The target is ribosomal RNA large subunit methyltransferase H from Actinomycetota.

Target sequence: MIRRATIVAVGRLRGWAAEGCEDYLRRLRRYFPVEVIEVAEADMNRLGRGEALREEAGRLLRRLPADAHVVALDRKTGRRYGSEELARRRLEPLAVSGRGHVAFVIGGPLGLAPEVLERADERWSFGEITLPHALARVVLLEQLYRAVKILRGERYHW

Starting minibinder, our first template: PTSNQQIWYRFIHQVAKEWFEMLKQEGYSADQMRQIEALFREHNRDLAALYEGGEAEPDAVFGLVLRLIERVNAVAAQ

In silico complex, binder last:
């Protein structure tokens, strides 16, 4: 099993989305430490698209652990994986490779700047279409929990 | 204490609604949007059916979500 996960995400969740993500964080924390770091969205109306992306990239990169294997969630350049492949071929090898600290990076509505993608050691996708920020985060957490249950041979339950 | 089931039902329903509204702004053809709308209506019906007994299994709920994501992606790629 990986030793630790850090999620660095643009934007703050509130209400039902925050409660749902917290439920999965509590479940995951039975198996390894999980930390969520939220960075502010840049103001595209004031800065323009390009500068806003660069600003968000700086905020994200400053929070990424230096020792982590970095996974960027990028809809266009990321690869899609089924749950079994994600568990056995993406996560399990990290646990045995000595890089047991995994960091996940989730952009805001603008996506991720090239410098964030260049820092990433791999890229995952849930499809090319735009997802709501809340949905992207909860799907990541659910997929991680599902992967844990697959690797441990345990029944997936709420 | 039963709030997890109600929280997840409400969250999945509301985020799907938000997602559909976002997709309306993406410039898909009228035919693509008609197909996407049909997928969301099917998703909402199936989600409600899963919760008819008051509780649903997480595999089933997220199975619907992942299937919706896959199917909308397929329509969008046309």
């Amino acid at each position: 099993m990986i030793r630790r996960a850090t999620i660095v995400a643009v934007g703050r969740l509130r209400g039902w989305a925050a409660e749902g993500c917290e439920d999965y964080l509590r479940r995951l924390r039975r198996y390894f430490p999980v930390e969520v770091i939220e960075v502010a969205e840049a103001d595209m109306n004031r800065l323009g698209r390009g500068e806003a992306l660069r600003e968000e990239a700086g905020r994200l990169l400053r929070r990424l652990p230096a020792d982590a294997h970095v996974v960027a969630l990028d809809r266009k350049t990321g690869r899609r994986y089924g749950s079994e492949e994600l568990a056995r071929r993406r996560l399990e090898p990290l646990a045995v490779s000595g890089r047991g600290h995994v960091a996940f990076v989730i952009g805001g509505p603008l996506g991720l700047a090239p410098e964030v993608l260049e820092r990433a050691d791999e890229r995952w996708s849930f499809g090319e279409i735009t997802l709501p920020h809340a949905l992207a985060r909860v799907v990541l957490l659910e997929q991680l929990y599902r992967a844990v249950k697959i690797l441990r041979g345990e029944r997936y339950h709420w | 204490p039963t709030s997890n089931q109600q929280i997840w039902y409400r969250f999945i329903h509301q985020v799907a609604k938000e997602w559909f509204e976002m997709l309306k702004q993406e410039g898909y053809s009228a035919d693509q949007m008609r197909q996407i709308e049909a997928l969301f209506r099917e998703h909402n019906r199936d989600l409600a059916a899963l919760y008819e007994g008051g509780e649903a299994e997480p595999d089933a709920v997220f199975g619907l979500v992942l299937r919706l994501i896959e199917r909308v992606n397929a329509v969008a790629a046309q």

None of these binders has been made or assayed, so every structure and binding effect is a prediction.

Q: Suppose we drop the binder swap F62Y from the panel. Do we miss a better binder?

A: No, predicted binding declines. The binder's F62, on helix 3, rests against target Y24, V138 and E142, whereas the tyrosine mutant cannot be placed reliably. Perhaps the added hydroxyl fits poorly there. The template stays.

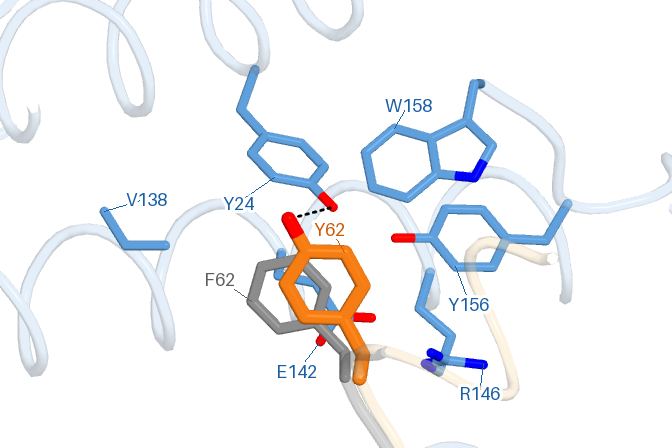
F62Y near target Y24, V138 and E142, with the old side chain gray, the new one orange and target residues blue. Only one of the repeated predictions is pictured each time, with dashes for its possible hydrogen bonds; the description keeps to bonds found in a majority of the models.

Q: We need a binder at least as good as the template. Does I7T clear that bar?

A: Yes, it is predicted to roughly match it. On helix 1, isoleucine leans on target E19, while the smaller threonine only grazes W16 and E19. Hydrogen bonds to target D23 and W158 also disappear, at no evident cost. A tie leaves the template unchanged.

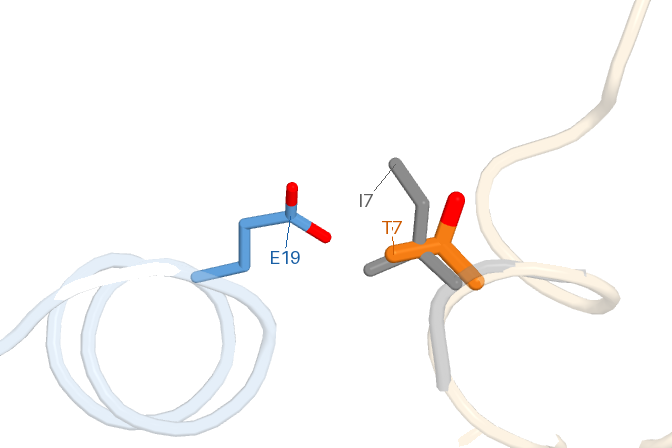
I7T beside target E19, with the old binder laid onto the new pose.

Q: In brief, what is the expected effect of R10L on binding?

A: Next to none is expected. Arginine on helix 1 lies against target W16, and leucine hardly reaches it, suggesting that this contact contributes little. We keep the template.

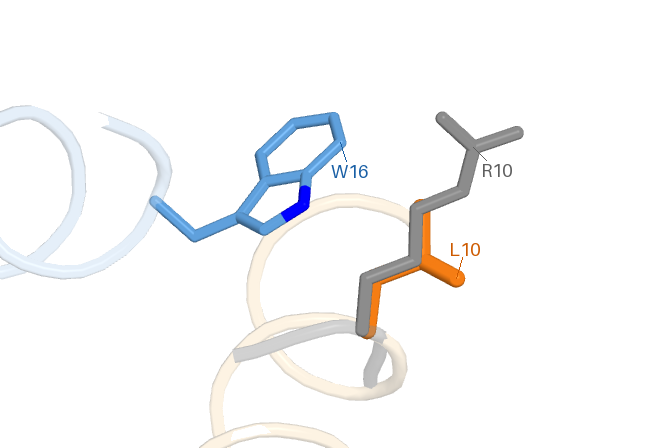
R10L beside target W16.

Q: Is the P58A mutant a stronger binder?

A: Yes, it is predicted to be far stronger. Proline on helix 3 sits against target Y156, H157 and W158, while alanine lightly brushes D23, Y24 and R27 instead. The binder's D59 trades its salt bridge with target R146 for one with R27 and gains a hydrogen bond to Y24. Binder E26 gains one to target T130, while binder W8 and A56 let go of target W158. Removing the rigid proline ring may let the binder settle differently, with other residues supplying the benefit. This mutant becomes the template.

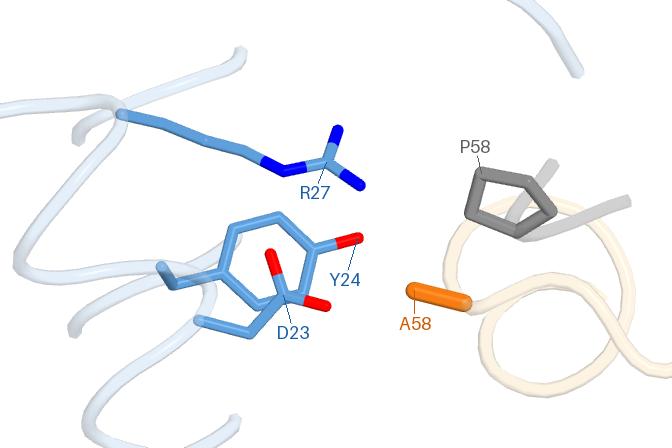
P58A near target D23, Y24 and R27, with the old binder laid onto the new pose.

Q: What does W19F do to binding strength?

A: Predicted strength falls sharply. Tryptophan on helix 1 nestles against target I129, L131, P132 and L135 and hydrogen-bonds to the backbone of T130. Phenylalanine keeps the nonpolar loop contacts, but misses L135 and has no ring NH to donate. Both the reach and the hydrogen bond probably matter, so the binder keeps W19.

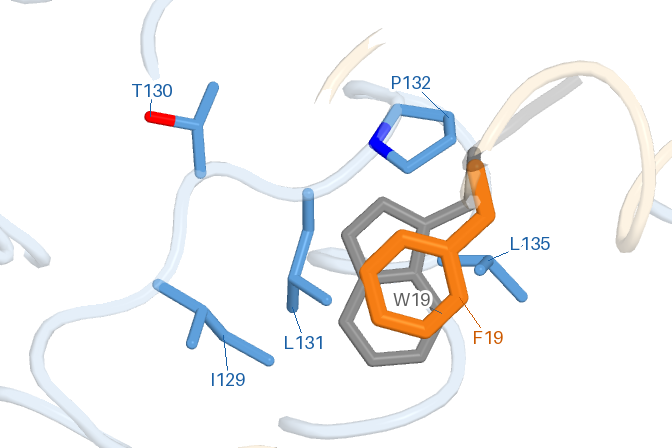
W19F among target I129, T130, L131, P132 and L135.

Q: True or false: compared with the template, E18K changes binding very little.

A: True, by prediction. Glutamate on helix 1 touches target P132, lysine only skims it, and binder E26 loses its hydrogen bond to target T130. Since reversing the charge is tolerated, charge seems unimportant here. The swap is not carried forward.

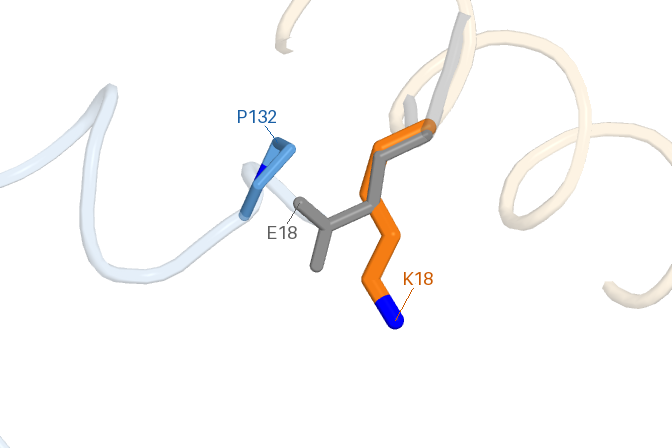
E18K beside target P132.

Q: If we leave F11M out, are we passing over a better binder?

A: No, modelled binding is much weaker. Phenylalanine on helix 1 meets target W16, A17, G20 and V138, bridging two stretches of helix. Methionine reaches only W16 and E19. A flexible chain apparently cannot fill this site as the flat ring does, and binder F11 stays.

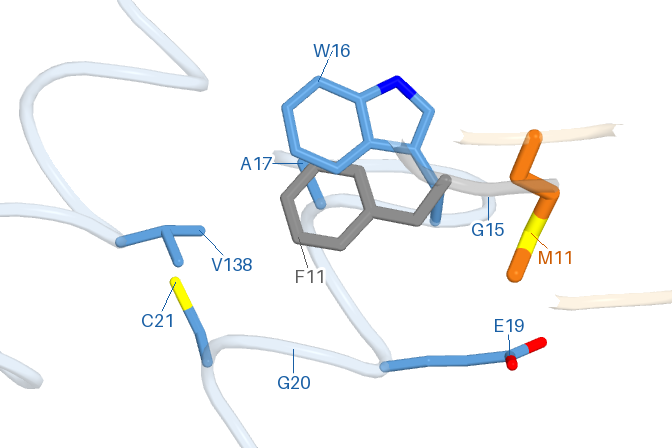
F11M among target W16, A17, E19, G20 and V138.

Q: Does the mutant with F11V and N73L at least equal the template?

A: No, it is predicted to fall far short. Valine retains only target W16. On helix 3, leucine still touches target G127 and I129, but cannot make asparagine's hydrogen bonds to the backbone of E128 and I129. Either loss could be responsible, and neither swap is kept.

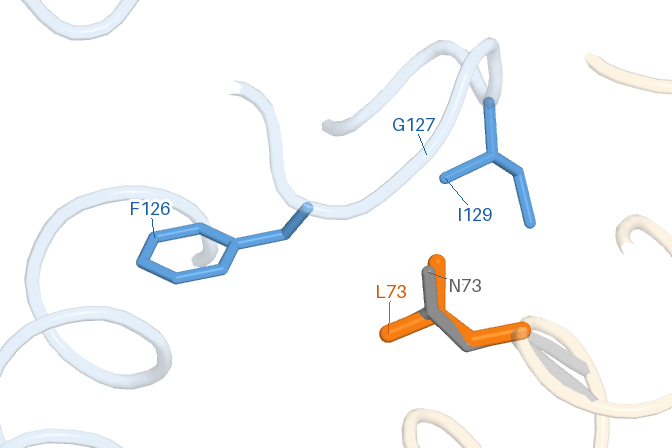
N73L near target F126, G127 and I129, with the old binder laid onto the new pose.

Q: A short answer, please: what should we expect from W8I?

A: Expect greatly diminished binding. This helix 1 tryptophan spreads over target G20, D23, Y24 and V138 and hydrogen-bonds to D23. The mutant has no trustworthy pose, so we can only infer that isoleucine lacks the breadth or the donor needed. The template keeps W8.

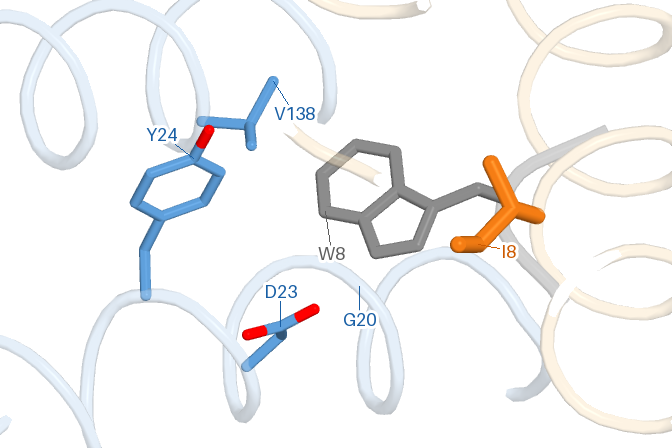
W8I near target G20, D23, Y24 and V138, with the mutant laid onto the earlier design's pose.

Q: Do R10M and F62G together make a stronger binder?

A: No, a much weaker one is predicted. Methionine preserves the contact with target W16. Glycine removes the ring that pressed on target V138, V139 and E142, and binder D59 loses its links to target Y24 and R27. Binder L66 picks up target V139 and E142, but that is not enough. The missing ring is the likelier cause, though the pair cannot prove it. We keep neither swap.

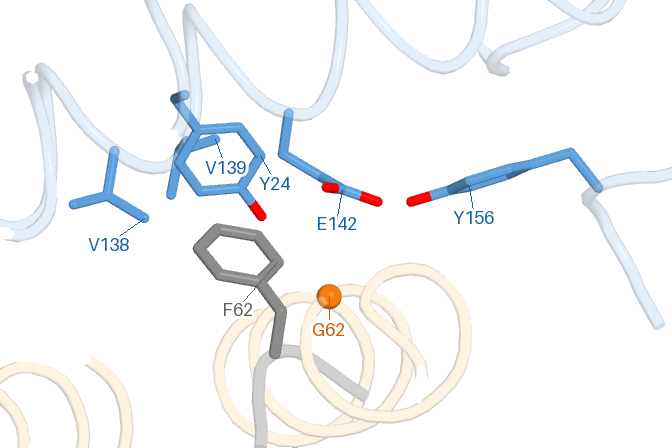
F62G among target Y24, V138, V139, E142 and Y156.

Q: How does combining F11W with D59P affect binding strength?

A: Computed strength drops steeply. Of phenylalanine's target partners, the bulkier tryptophan retains only A17. Proline touches target W158 but gives up aspartate's hydrogen bond to Y24 and salt bridge with R27. Poor fit and lost polar pairing are both plausible causes. The template stands.

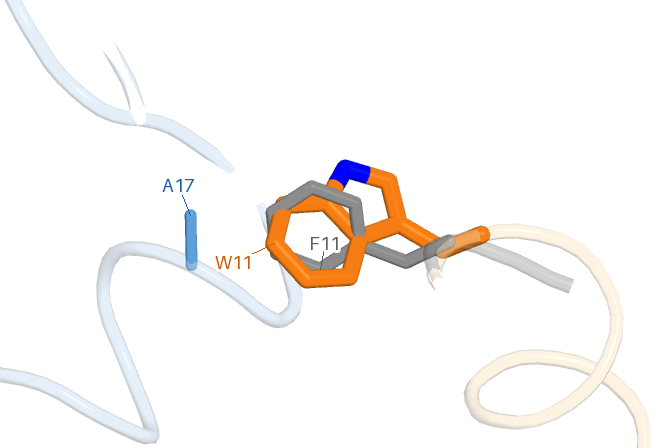
F11W beside target A17, with the old binder laid onto the new pose.

Q: True or false: R10H with L66M makes little difference to binding.

A: False; predicted binding improves. Histidine lies against target W16, as arginine did. On helix 3, leucine only grazed target E142, Q143 and R146, whereas methionine settles against V139 and W158. Binder V65 also gains target L135. Better nonpolar packing may explain the gain, but neither swap is tested alone. Both enter the template.

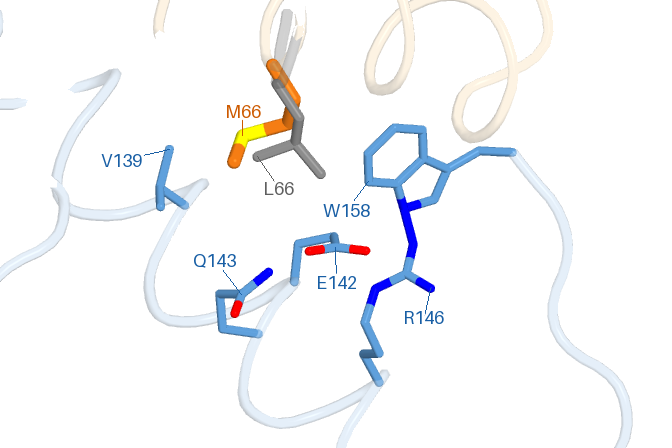
L66M among target V139, E142, Q143, R146 and W158.

Q: Would dropping F62M from the panel cost us a better binder?

A: Yes, it is predicted to bind better. Methionine holds phenylalanine's contacts with target V138, V139 and E142 and adds Y24, which binder A58 now also rests against. A flexible nonpolar chain may follow this surface more closely than a rigid ring. F62M joins the template.

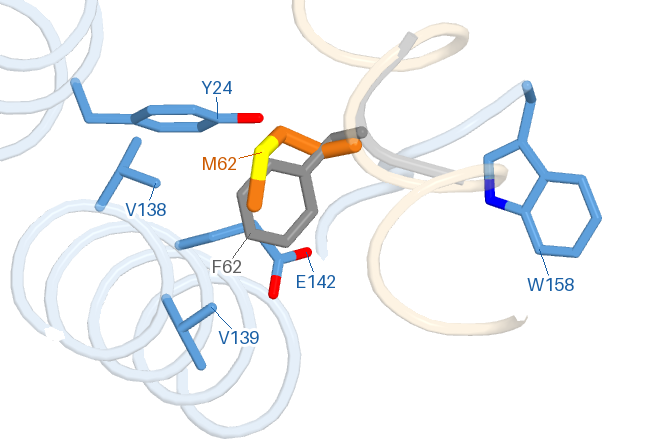
F62M among target Y24, V138, V139, E142 and W158.

Q: Is the mutant carrying N4H and F11K at least as good as the template?

A: No, its modelled binding is far poorer. On helix 1, asparagine scarcely reached target D23, and histidine finds no lasting partner. Lysine keeps target W16 but loses A17, G20 and V138. A charge probably suits that nonpolar patch badly, although N4H may contribute too. Both swaps are set aside.

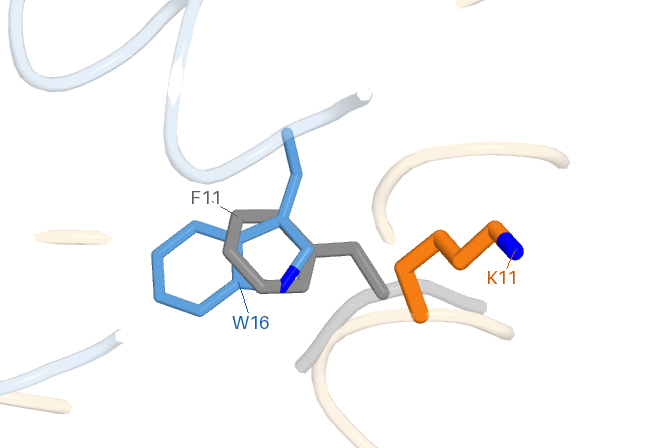
F11K beside target W16, with the old binder laid onto the new pose.

Q: What effect should V15W have?

A: It is expected to weaken binding severely. The compact valine on helix 1 fits against target P132 and L135. With tryptophan no dependable pose emerges, so crowding is a reasonable guess that contacts cannot confirm. Valine stays.

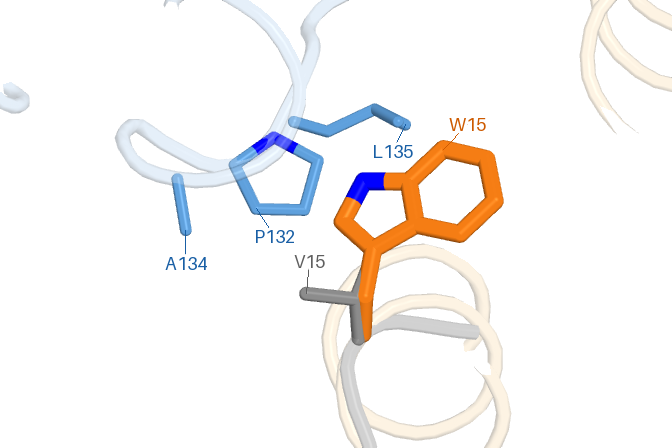
V15W near target P132, A134 and L135, with the mutant laid onto the earlier design's pose.

Q: Does pairing F11I with M62Y give a stronger binder?

A: No, the prediction is a far weaker one. In the template, F11 and M62 both meet target V138 from different binder helices. The mutant cannot be positioned with confidence, so we cannot apportion the damage, though it echoes the other swaps at binder position 11 and the earlier tyrosine at 62. Neither swap is kept.

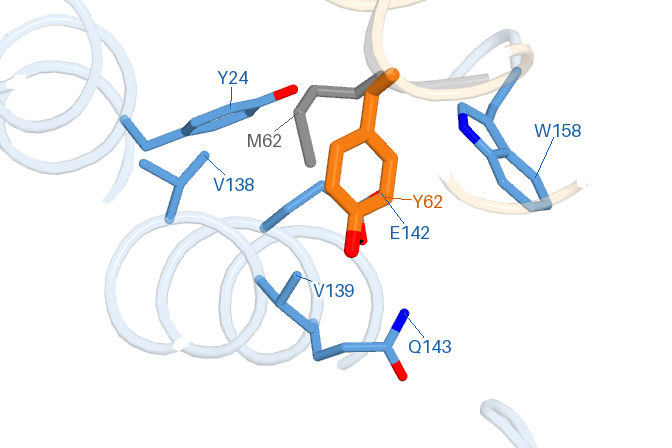
M62Y among target Y24, V138, V139 and E142.

The best design overall carries R10H, P58A, F62M and L66M, and is predicted to bind far better than the start, with a confidently modelled interface.

Final sequence: PTSNQQIWYHFIHQVAKEWFEMLKQEGYSADQMRQIEALFREHNRDLAALYEGGEAEADAVMGLVMRLIERVNAVAAQ

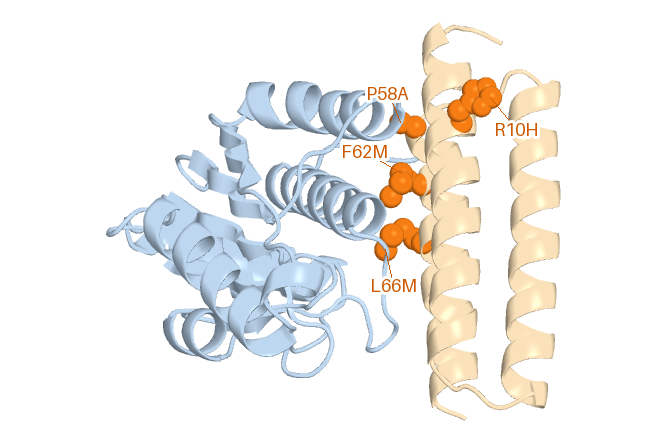
The whole final complex, with the target pale blue, the binder pale orange and the side chains that differ from the start as orange spheres.

So what does this target want? On binder helix 1, the predictions favor tryptophan at 8, covering target G20, Y24 and V138 and bonding to D23, and phenylalanine at 11, spanning target W16, A17, G20 and V138. They favor a compact valine at 15 against target P132 and L135, and tryptophan at 19, which combines nonpolar packing with a hydrogen bond to the target's T130 backbone.

On binder helix 3, they favor alanine over proline at 58 and methionine at 62, against target Y24, V138, V139 and E142. The best design also pairs binder D59 with target R27, binder M66 with target V139, and binder N73 with the target backbone at E128 and I129, though these positions are changed only in double mutants.

Binder positions 7, 10 and 18 tolerate the single swaps tried. The predictions argue against shrinking either interface tryptophan, replacing the phenylalanine at 11, putting a bulky ring at 15, and placing tyrosine, or probably glycine, at 62.